# Notebook: minibinder swaps against RsbW

The target is the anti-sigma B factor RsbW.

Target sequence: MVSGRAPRAPARRRTGQTAEAVEVTIPAKPEFISVARLTAATVAGRQGFSYDDVEDLKIAVSEACNALILAGTGGSPLALRFSLEPDTLEIRIETGGPGLELGPAASSDRKRLDEGRLGVFLMQCLVDGAEVRRSEQGRAELRLVKRRQRR

Starting binder, the first parent sequence: EPEYVAILPGRNERGKRVRLRIRWRSEDEAEAEHLRDLIRRVDRRFGSAFTAERFVRILRRIADKLGLPFDFEIEAEELD

Predicted structure:
């Protein structure tokens, strides 16, 4: 029920034309990462992703959340949005902290593969796209994309 | 050209224990040893959670993402 000139708060929670999305807000603490991980598994399962793709997404979301928490969130929770597209799942994770620095895929610098960076690197390997952006409020936002293969 | 090997325990999709043998070739010894270290780190962090088939798939994704031109040959031998 929308009347042209007057904006409304509910529309700001959704990205563009997406009719279906799942939104989850978790405290920025390691013990709550399982909620994000299980949400990813449930959403991907309902969208018909293969067992391997669901497992990839669970790892990628877990590593993403862990890395964002370690980078610091300024005391703010992590806000996750799972957007359901045909044959793809887009996951946006907004943080009150600095976000992540994503390395170039072609880098062979051995120091970039140390223990502290393995999780972010694995996250990037297990999805089809990963990028860092700024939200409309200027907060860091990590965007992950996984495409469903039909075989 | 020099050949490198990593041998890891694992389980196949049927739950049988396997010996996973990963071989690759490289003219750059330092890069080849770096890859060995990467395989060990991934195995340590995730190895018990993955089937051998999935571990191999993840490893190939990692190599592709790093732009490593290694040609992996991978065998899984069932154990008793």
């Amino acid at each position: 029920m929308v009347s042209g000139r007057a904006p409304r708060a509910p529309a700001r929670r959704r990205t563009g034309q997406t009719a279906e999305a799942v939104e989850v807000t978790i405290p920025a603490k390691p013990e709550f990462i399982s909620v994000a991980r299980l949400t990813a598994a449930t959403v991907a399962g309902r969208q018909g992703f293969s067992y391997d793709d669901v497992e990839d997404l669970k790892i990628a979301v877990s590593e993403a959340c862990n890395a964002l928490i370690l980078a610091g969130t300024g005391g703010s929770p992590l806000a996750l949005r799972f957007s359901l597209e045909p044959d793809t799942l887009e996951i946006r994770i907004e943080t009150g902290g600095p976000g992540l620095e994503l390395g170039p895929a072609a880098s062979s610098d051995r120091k970039r593969l140390d223990e502290g960076r393995l999780g972010v690197f694995l996250m990037q390997c297990l999805v089809d796209g990963a990028e860092v952006r700024r939200s409309e409020q200027g907060r860091a936002e990590l965007r992950l994309v996984k495409r469903r293969q039909r075989r | 050209e020099p050949e490198y090997v990593a041998i890891l325990p694992g389980r196949n999709e049927r739950g049988k224990r396997v010996r996973l043998r990963i071989r690759w070739r490289s003219e750059d010894e330092a890069e080849a040893e770096h890859l060995r270290d990467l395989i060990r780190r991934v195995d340590r962090r995730f190895g018990s959670a993955f089937t051998a088939e999935r571990f191999v798939r993840i490893l190939r994704r990692i190599a592709d993402k790093l732009g490593l031109p290694f040609d992996f040959e991978i065998e899984a031998e069932e154990l008793d």

Nothing in this notebook was made or tested at the bench: the structures and the effects on binding alike are computed predictions.

## Leu38Ile, Arg54Leu, Arg61Tyr

It seemed that the candidate with Leu38Ile, Arg54Leu and Arg61Tyr was predicted to bind the target less strongly than the parent sequence. In the parent, helix 1's Leu38 only grazed the target's Leu118. On helix 2, Arg54 paired with the target's Asp56 and hydrogen-bonded to the backbone of Glu55, while Arg61 hydrogen-bonded to the backbone of Cys125 and Val127. The candidate's own pose was too uncertain to read. Losing two positive charges near acidic residues may have hurt, but the three swaps cannot be separated. The parent stayed.

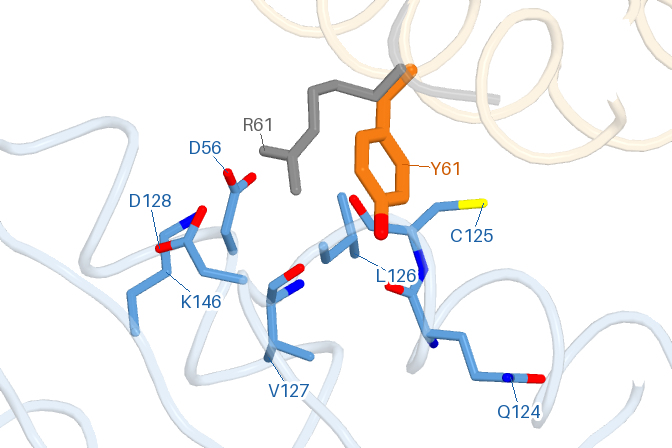
Close-up of Arg61Tyr laid onto the earlier design's pose, near the target's Asp56, Cys125, Leu126 and Lys146; the old side chain is gray, the new one orange and the target's residues blue. Only one of the repeated predictions is pictured each time, with dashes for its possible hydrogen bonds; some don't hold up in repeat predictions, and the text doesn't count them.

## Leu38Arg, Arg61Glu, Lys65Glu

Here Leu38Arg, Arg61Glu and Lys65Glu together lowered predicted binding. Lys65, on helix 2, had lain against the target's Phe121, Gln124 and Cys125, one turn along from Arg61 and its backbone hydrogen bonds. Again the model gave no trustworthy pose for the new side chains. Two helix 2 positions went from positive to negative, which probably suited the nearby acidic Asp56 poorly, though Leu38Arg may have contributed. The parent was unchanged.

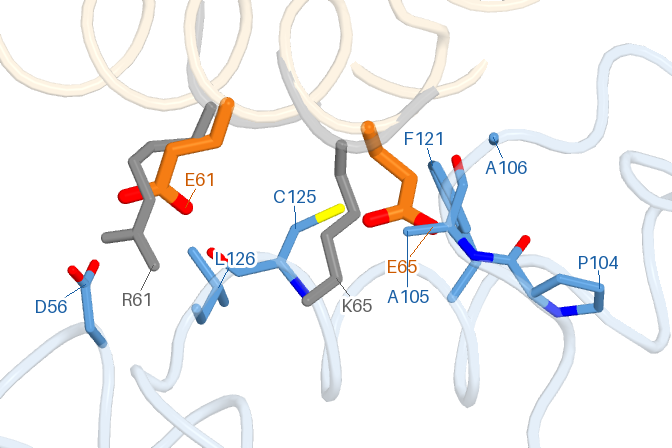
Close-up of Lys65Glu and Arg61Glu laid onto the earlier design's pose, near the target's Asp56, Phe121, Cys125 and Leu126.

## Ile58Met, Arg61Ile, Lys65Trp

The candidate with Ile58Met, Arg61Ile and Lys65Trp was built from the parent sequence. Toward the target, it was predicted to be neither stronger nor weaker. All three swaps sit on helix 2, and the binder's pose shifted with them. Met58 reached the target's Leu122 as well as Leu126; Ile61 gave up the backbone hydrogen bonds and rested on Cys125; Trp65 covered Phe121 and Cys125. Added greasy contact may have offset the lost polar contact. The swaps were not carried forward.

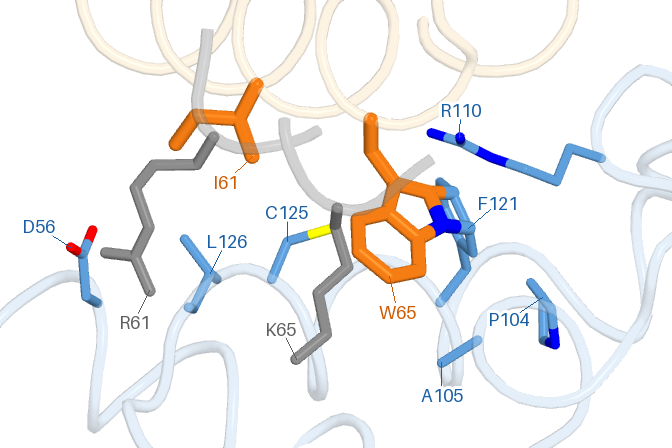
Close-up of Lys65Trp and Arg61Ile, with the target's Asp56, Phe121, Cys125 and Leu126 among the residues drawn.

## Glu31Ser

Predicted affinity for the Glu31Ser candidate stayed about the same. Glu31, on helix 1, made only slight contact with the target's Arg110, and Ser31 made equally slight contact with Lys111. A negative charge near arginine might sound valuable, but no salt bridge was modelled here, so there was probably little to lose. The parent kept Glu31.

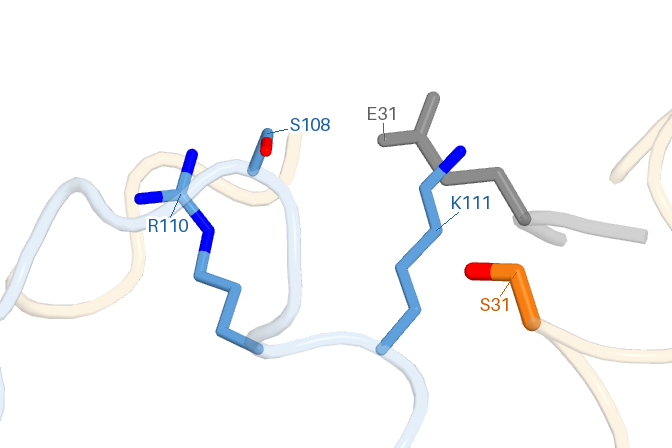
Close-up of Glu31Ser, with the target's Ser108, Arg110 and Lys111.

## Glu13Arg, His34Tyr, Ile58Val

The candidate with Glu13Arg, His34Tyr and Ile58Val looked like a better predicted binder than the parent sequence. On helix 1, His34 had only skimmed the target's Leu113; Tyr34 lay over Lys111 and Arg112, and its side chain hydrogen-bonded to the backbone of Lys111. Loop residue 13 had no lasting contact before or after, and Val58 touched Leu122 and Leu126 only lightly. Tyrosine's larger ring and hydroxyl plausibly helped, but the gain belongs to the trio. All three swaps were carried forward into the new parent.

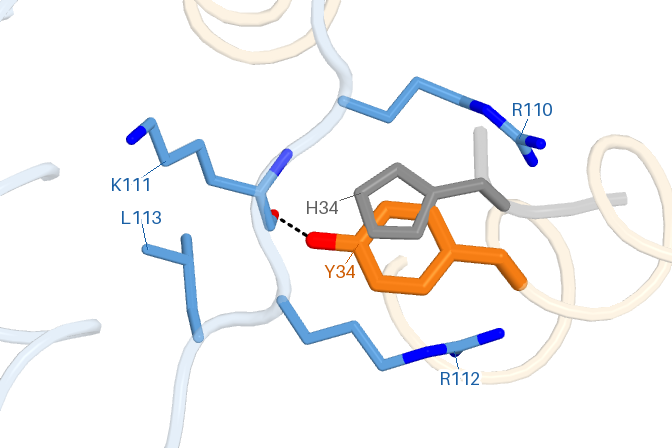
Close-up of His34Tyr, with the target's Arg110, Lys111, Arg112 and Leu113.

## Leu66Gln

It seemed that the Leu66Gln candidate was predicted to bind the target less strongly than the parent sequence. Leu66, near the end of helix 2, had nestled against the target's Leu113 and Phe121. Gln66 kept only Phe121, and elsewhere the binder's Arg57 lost its salt bridge with Asp56. A polar side chain is likely a poorer partner for this greasy pair. Leu66 was retained.

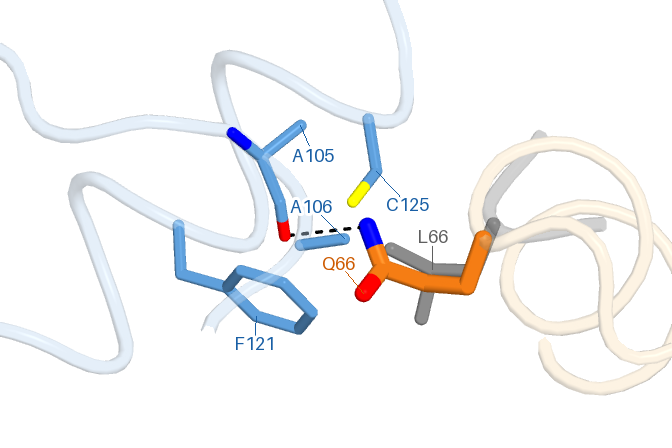
Close-up of Leu66Gln, the old binder laid onto the new pose, with the target's Ala105, Ala106, Phe121 and Cys125.

## Ile62Trp

Here Ile62Trp lowered predicted binding. Ile62, on helix 2, had rested on the target's Phe121 and Cys125. Trp62 kept both and added Leu118, yet Tyr34 lost its hydrogen bond to the backbone of Lys111 and its contact with Arg112. The bulk of tryptophan may have cost more at Tyr34 than it earned locally. Ile62 remained in the parent.

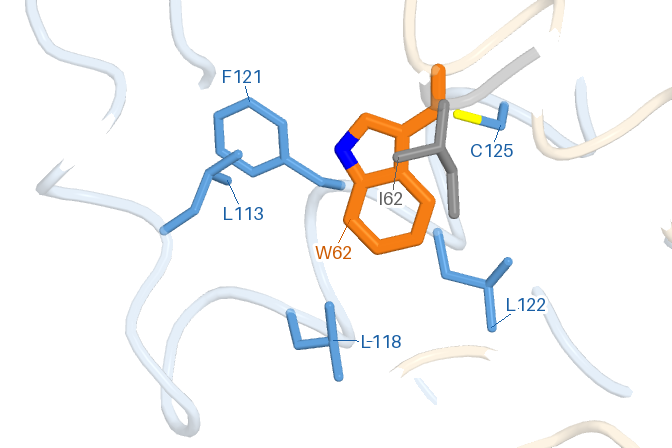
Close-up of Ile62Trp, with the target's Leu113, Leu118, Phe121, Leu122 and Cys125.

## Gly67Ser

The Gly67Ser candidate was built from the parent sequence. Toward the target, it was predicted to be neither stronger nor weaker. Position 67 lies in a loop and had no lasting target contact with either residue. Arg54 picked up contacts with the target's Asp52 and Asp56, without a visible change in the ranking. A small swap away from the interface probably had little leverage. Gly67 stayed.

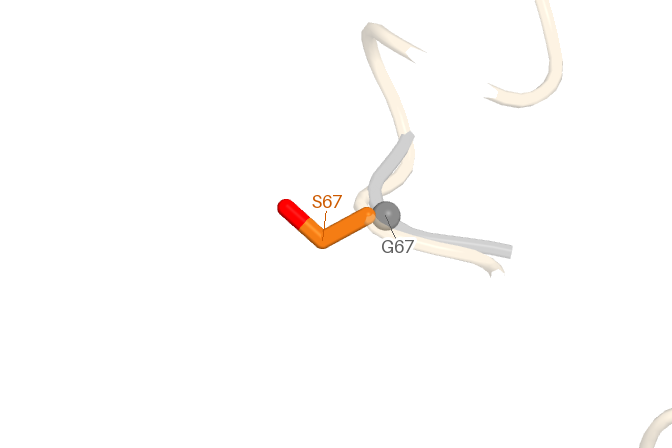
Close-up of Gly67Ser, the old binder laid onto the new pose, with no target residue close enough to be drawn.

## Tyr34Trp

Predicted affinity for the Tyr34Trp candidate stayed about the same. Tyr34 had covered the target's Lys111 and Arg112 and hydrogen-bonded to the backbone of Lys111; Trp34 gave that up and lay on Arg110 instead. Arg57 also gained a salt bridge with Asp52. Either large aromatic ring seems able to find a basic neighbor here. Tyr34 was kept.

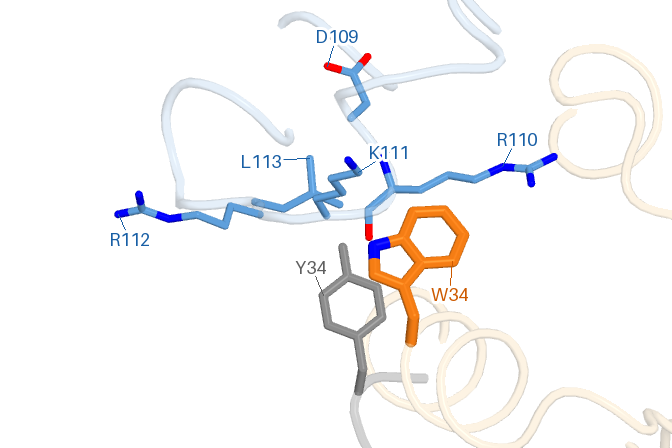
Close-up of Tyr34Trp, with the target's Asp109, Arg110, Lys111, Arg112 and Leu113.

## Arg41Met

The Arg41Met candidate looked like a better predicted binder than the parent sequence. On helix 1, Arg41 had hydrogen-bonded to the backbone of the target's Leu113. Met41 exchanged that bond for contact with Asp114, Glu115 and Leu118. On helix 2, Arg61 gained a salt bridge with Asp56, though it lost its contact with Cys125. A greasy, unbranched side chain probably suits the ground beside Leu118. Met41 was carried forward.

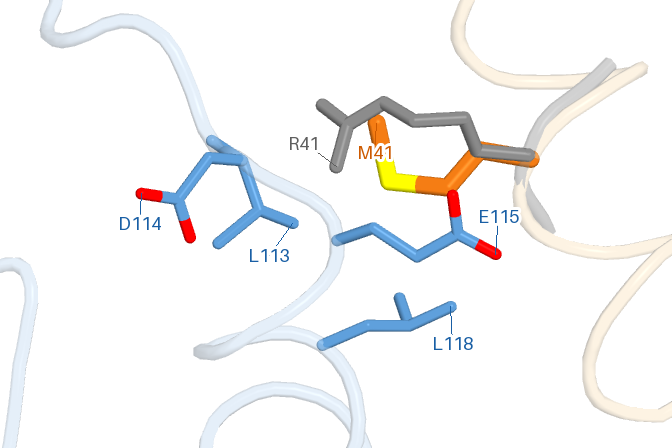
Close-up of Arg41Met, with the target's Leu113, Asp114, Glu115 and Leu118.

## Tyr34Leu, Arg61Gln, Ile62Thr

It seemed that the candidate with Tyr34Leu, Arg61Gln and Ile62Thr was predicted to bind the target far less strongly than the parent sequence. Leu34 still met the target's Arg112 and Leu113 but lost the hydrogen bond to Leu113's backbone. Gln61 lost the salt bridge with Asp56, and Thr62 merely skimmed Phe121 and Leu122, which Ile62 had covered. Less charge and less greasy surface together likely explain the large drop, without showing which swap mattered most. None was kept.

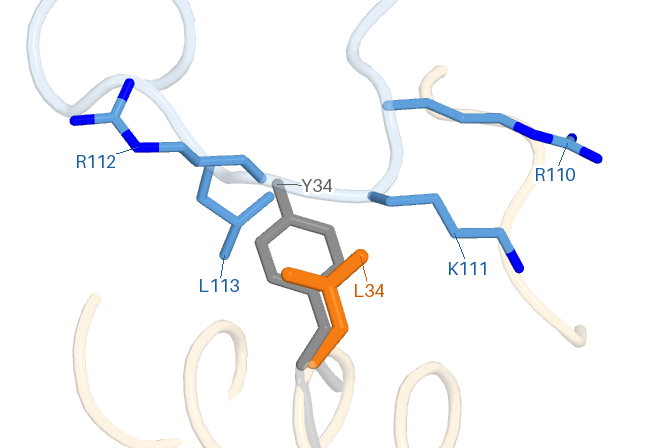
Close-up of Tyr34Leu, the old binder laid onto the new pose, with the target's Arg110, Lys111, Arg112 and Leu113.

## Leu38Ile

Here Leu38Ile raised predicted binding. Leu38 had only brushed the target's Leu113, whereas Ile38 settled firmly against it, and the neighboring Met41 gained contact with the same residue. The branched side chain may simply fill this greasy spot better. Ile38 was carried forward; its earlier appearance had come with two other swaps, in a different parent.

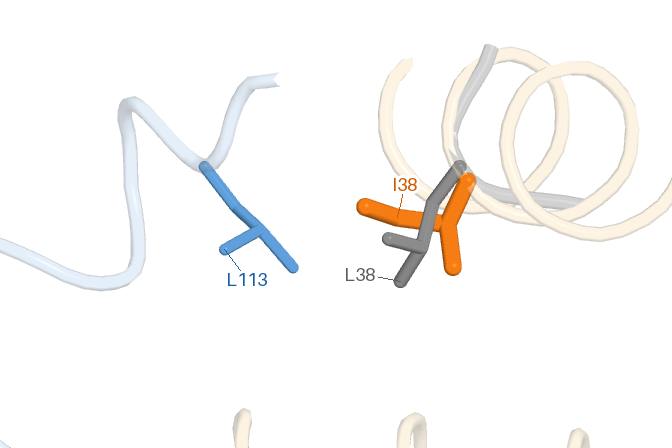
Close-up of Leu38Ile, with the target's Leu113.

## Arg54Asp

The Arg54Asp candidate was built from the parent sequence. Toward the target, it was predicted to be the stronger binder. Arg54, on helix 2, had paired with the target's Glu55 and touched Ile59, with the like charge of Lys58 nearby. Asp54 lost those contacts and sat near Glu55, another negative charge, while Arg61 lost its hydrogen bond to the backbone of Cys125. The contacts do not explain the gain. Asp54 was nevertheless carried forward.

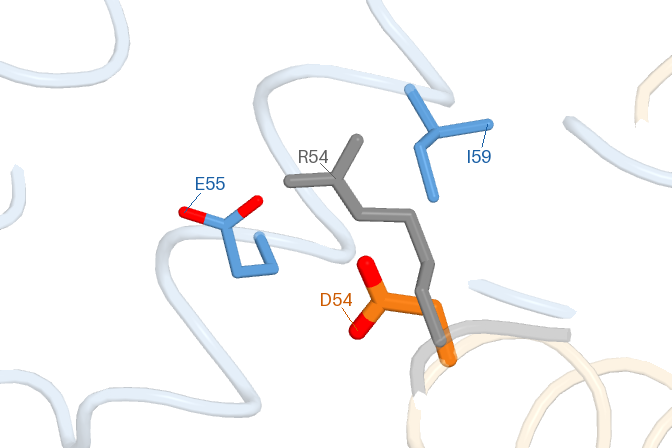
Close-up of Arg54Asp, with the target's Glu55 and Ile59.

## Arg57Leu

Predicted affinity for the Arg57Leu candidate went down. Arg57, on helix 2, had formed salt bridges with the target's Asp52 and Asp56. Leu57 rested on Glu55 and Ile59 instead, and the binder's Arg13 lost its own contacts with Tyr51 and Asp52. New salt bridges from Glu31 to the target's Arg110 and from Asp54 to its Arg37 did not make up the difference. Removing a positive charge beside two acids is the likely reason. Arg57 stayed.

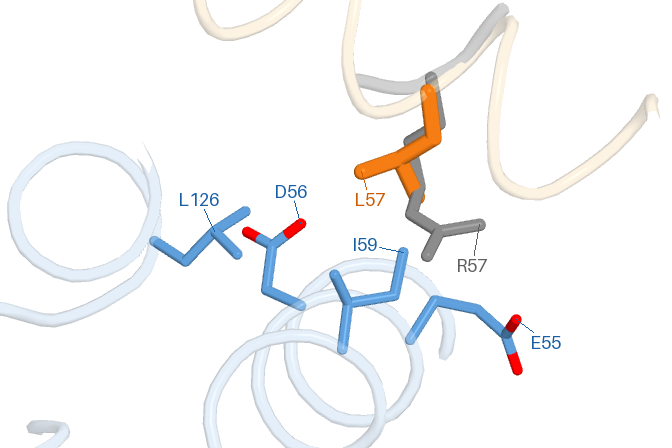
Close-up of Arg57Leu, the old binder laid onto the new pose, with the target's Glu55, Asp56, Ile59 and Leu126.

## Met41Trp, Phe46Arg, Ile62Val

The candidate with Met41Trp, Phe46Arg and Ile62Val looked like a far worse predicted binder than the parent sequence. Trp41 kept the target's Leu113 and Leu118 but lost Asp114 and Glu115. Phe46, on helix 1, had covered Glu63, Leu118 and Leu122; Arg46 held nothing steadily. Val62 still met Phe121, trading Leu122 for Cys125. The loss of an aromatic ring from a greasy patch is a plausible main cause, but no swap was tested alone here. The parent was unchanged.

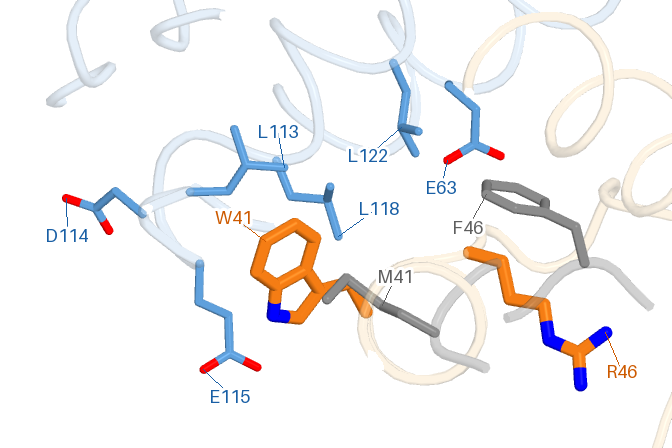
Close-up of Met41Trp and Phe46Arg, with the target's Glu63, Leu113, Glu115, Leu118 and Leu122 among the residues drawn.

## Ala30Glu

It seemed that the Ala30Glu candidate was predicted to bind the target about as strongly as the parent sequence. On helix 1, both Ala30 and Glu30 met the target's Arg112 only in passing. The opposite charges formed no modelled salt bridge, which may be why the new acid brought no gain. Ala30 was kept.

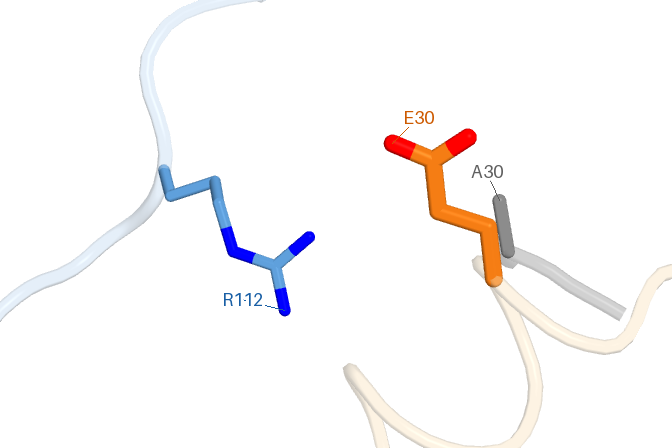
Close-up of Ala30Glu, with the target's Arg112.

## Glu31Asp

Here Glu31Asp kept predicted binding steady. Neither acid held a lasting contact with the target. Asp31 preserves the charge on a shorter side chain, so a small effect is unsurprising at a position that was doing little. Glu31 remained in the parent.

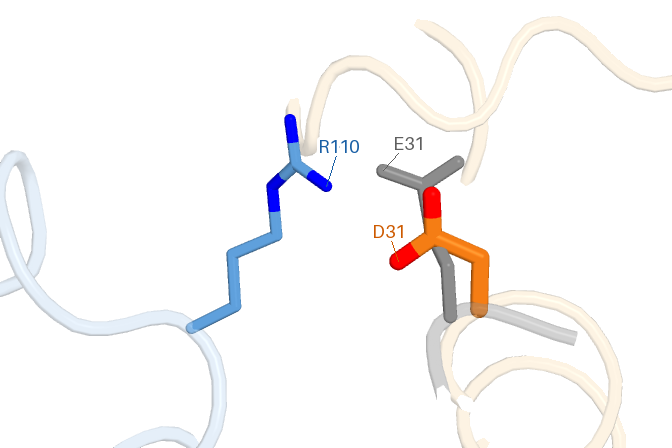
Close-up of Glu31Asp, with the target's Arg110.

## Tyr34Glu, Val58Thr, Ile62Val

The candidate with Tyr34Glu, Val58Thr and Ile62Val was built from the parent sequence. Toward the target, it was predicted to be by far the weaker binder. Glu34 formed a salt bridge with the target's Arg110 but gave up Tyr34's contact with Arg112 and its hydrogen bond to the backbone of Leu113. Thr58 met Leu122 only loosely, Val62 kept Phe121 but not Leu122, and Met41 and Phe46 both lost Leu118. One new charge pair probably could not repay so much lost greasy contact. None of the three was carried forward.

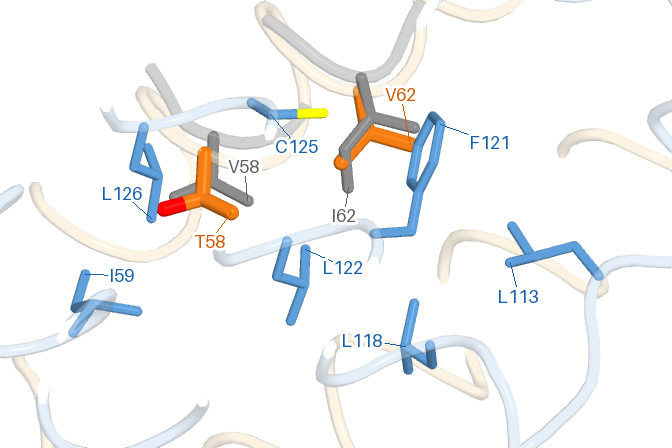
Close-up of Ile62Val and Val58Thr, with the target's Ile59, Leu118, Phe121, Leu122 and Leu126 among the residues drawn.

## Arg13Ala

Predicted affinity for the Arg13Ala candidate went down. By this stage loop residue Arg13 lay against the target's Tyr51 and formed a salt bridge with Asp52. Ala13 reached neither, and Arg57 and Tyr34 lost contacts with Asp52 and Arg112. Alanine is too short and uncharged to replace arginine beside an acid, which likely accounts for the drop. Arg13 stayed.

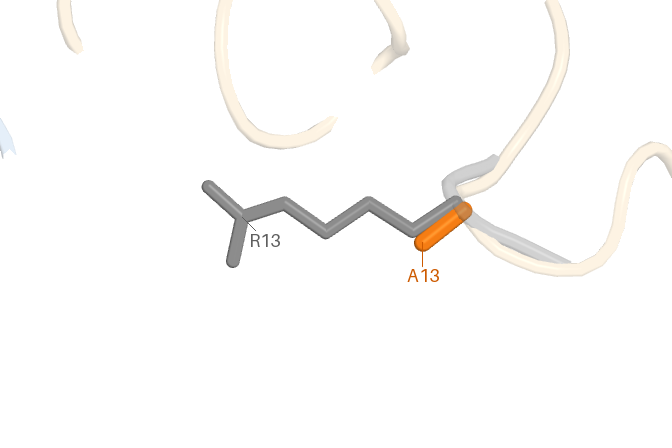
Close-up of Arg13Ala, the old binder laid onto the new pose, with no target residue close enough to be drawn.

## The best design

The overall best was the parent carrying Glu13Arg, His34Tyr, Leu38Ile, Arg41Met, Arg54Asp and Ile58Val. It was predicted to bind far more strongly than the starting binder, with a confident modelled interface.

Final binder sequence: EPEYVAILPGRNRRGKRVRLRIRWRSEDEAEAEYLRDIIRMVDRRFGSAFTAEDFVRVLRRIADKLGLPFDFEIEAEELD

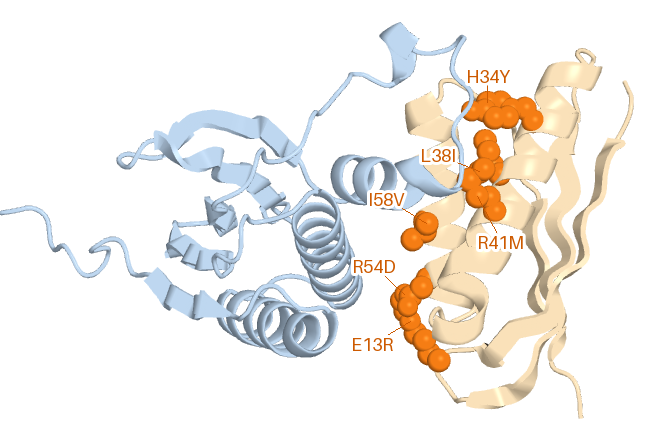
The whole final complex, with the target pale blue, the binder pale orange and the side chains that differ from the start shown as orange spheres.

## What this target wants from a binder

The predictions favor positive charge facing the target's acidic Asp52 and Asp56. Arg57 and Arg13 have the clearest support, since replacing either alone lowered predicted binding. Arg61 also pairs with Asp56, but its replacements always came in groups, one of which broke even.

Around the target's Leu113, Leu118, Phe121 and Leu122, the predictions favor greasy side chains of fitting size. Met41, Ile38 and Leu66 are each supported by a single swap. At position 62, isoleucine fared better than the bulkier tryptophan; threonine and valine appeared only in weaker groups. Phe46 looks important, though its loss was never isolated.

Position 34 favors a large aromatic: tyrosine and tryptophan ranked alike, while leucine and glutamate came in groups that fell far behind. Asp54 helped for reasons the contacts leave open, so it is no general case for acids near Glu55. Positions 30, 31 and 67 had little effect. Best avoided are trading away the arginines that face the acids, putting polar groups in the greasy patch, and assuming that a bigger side chain or one new salt bridge will repay contacts lost elsewhere.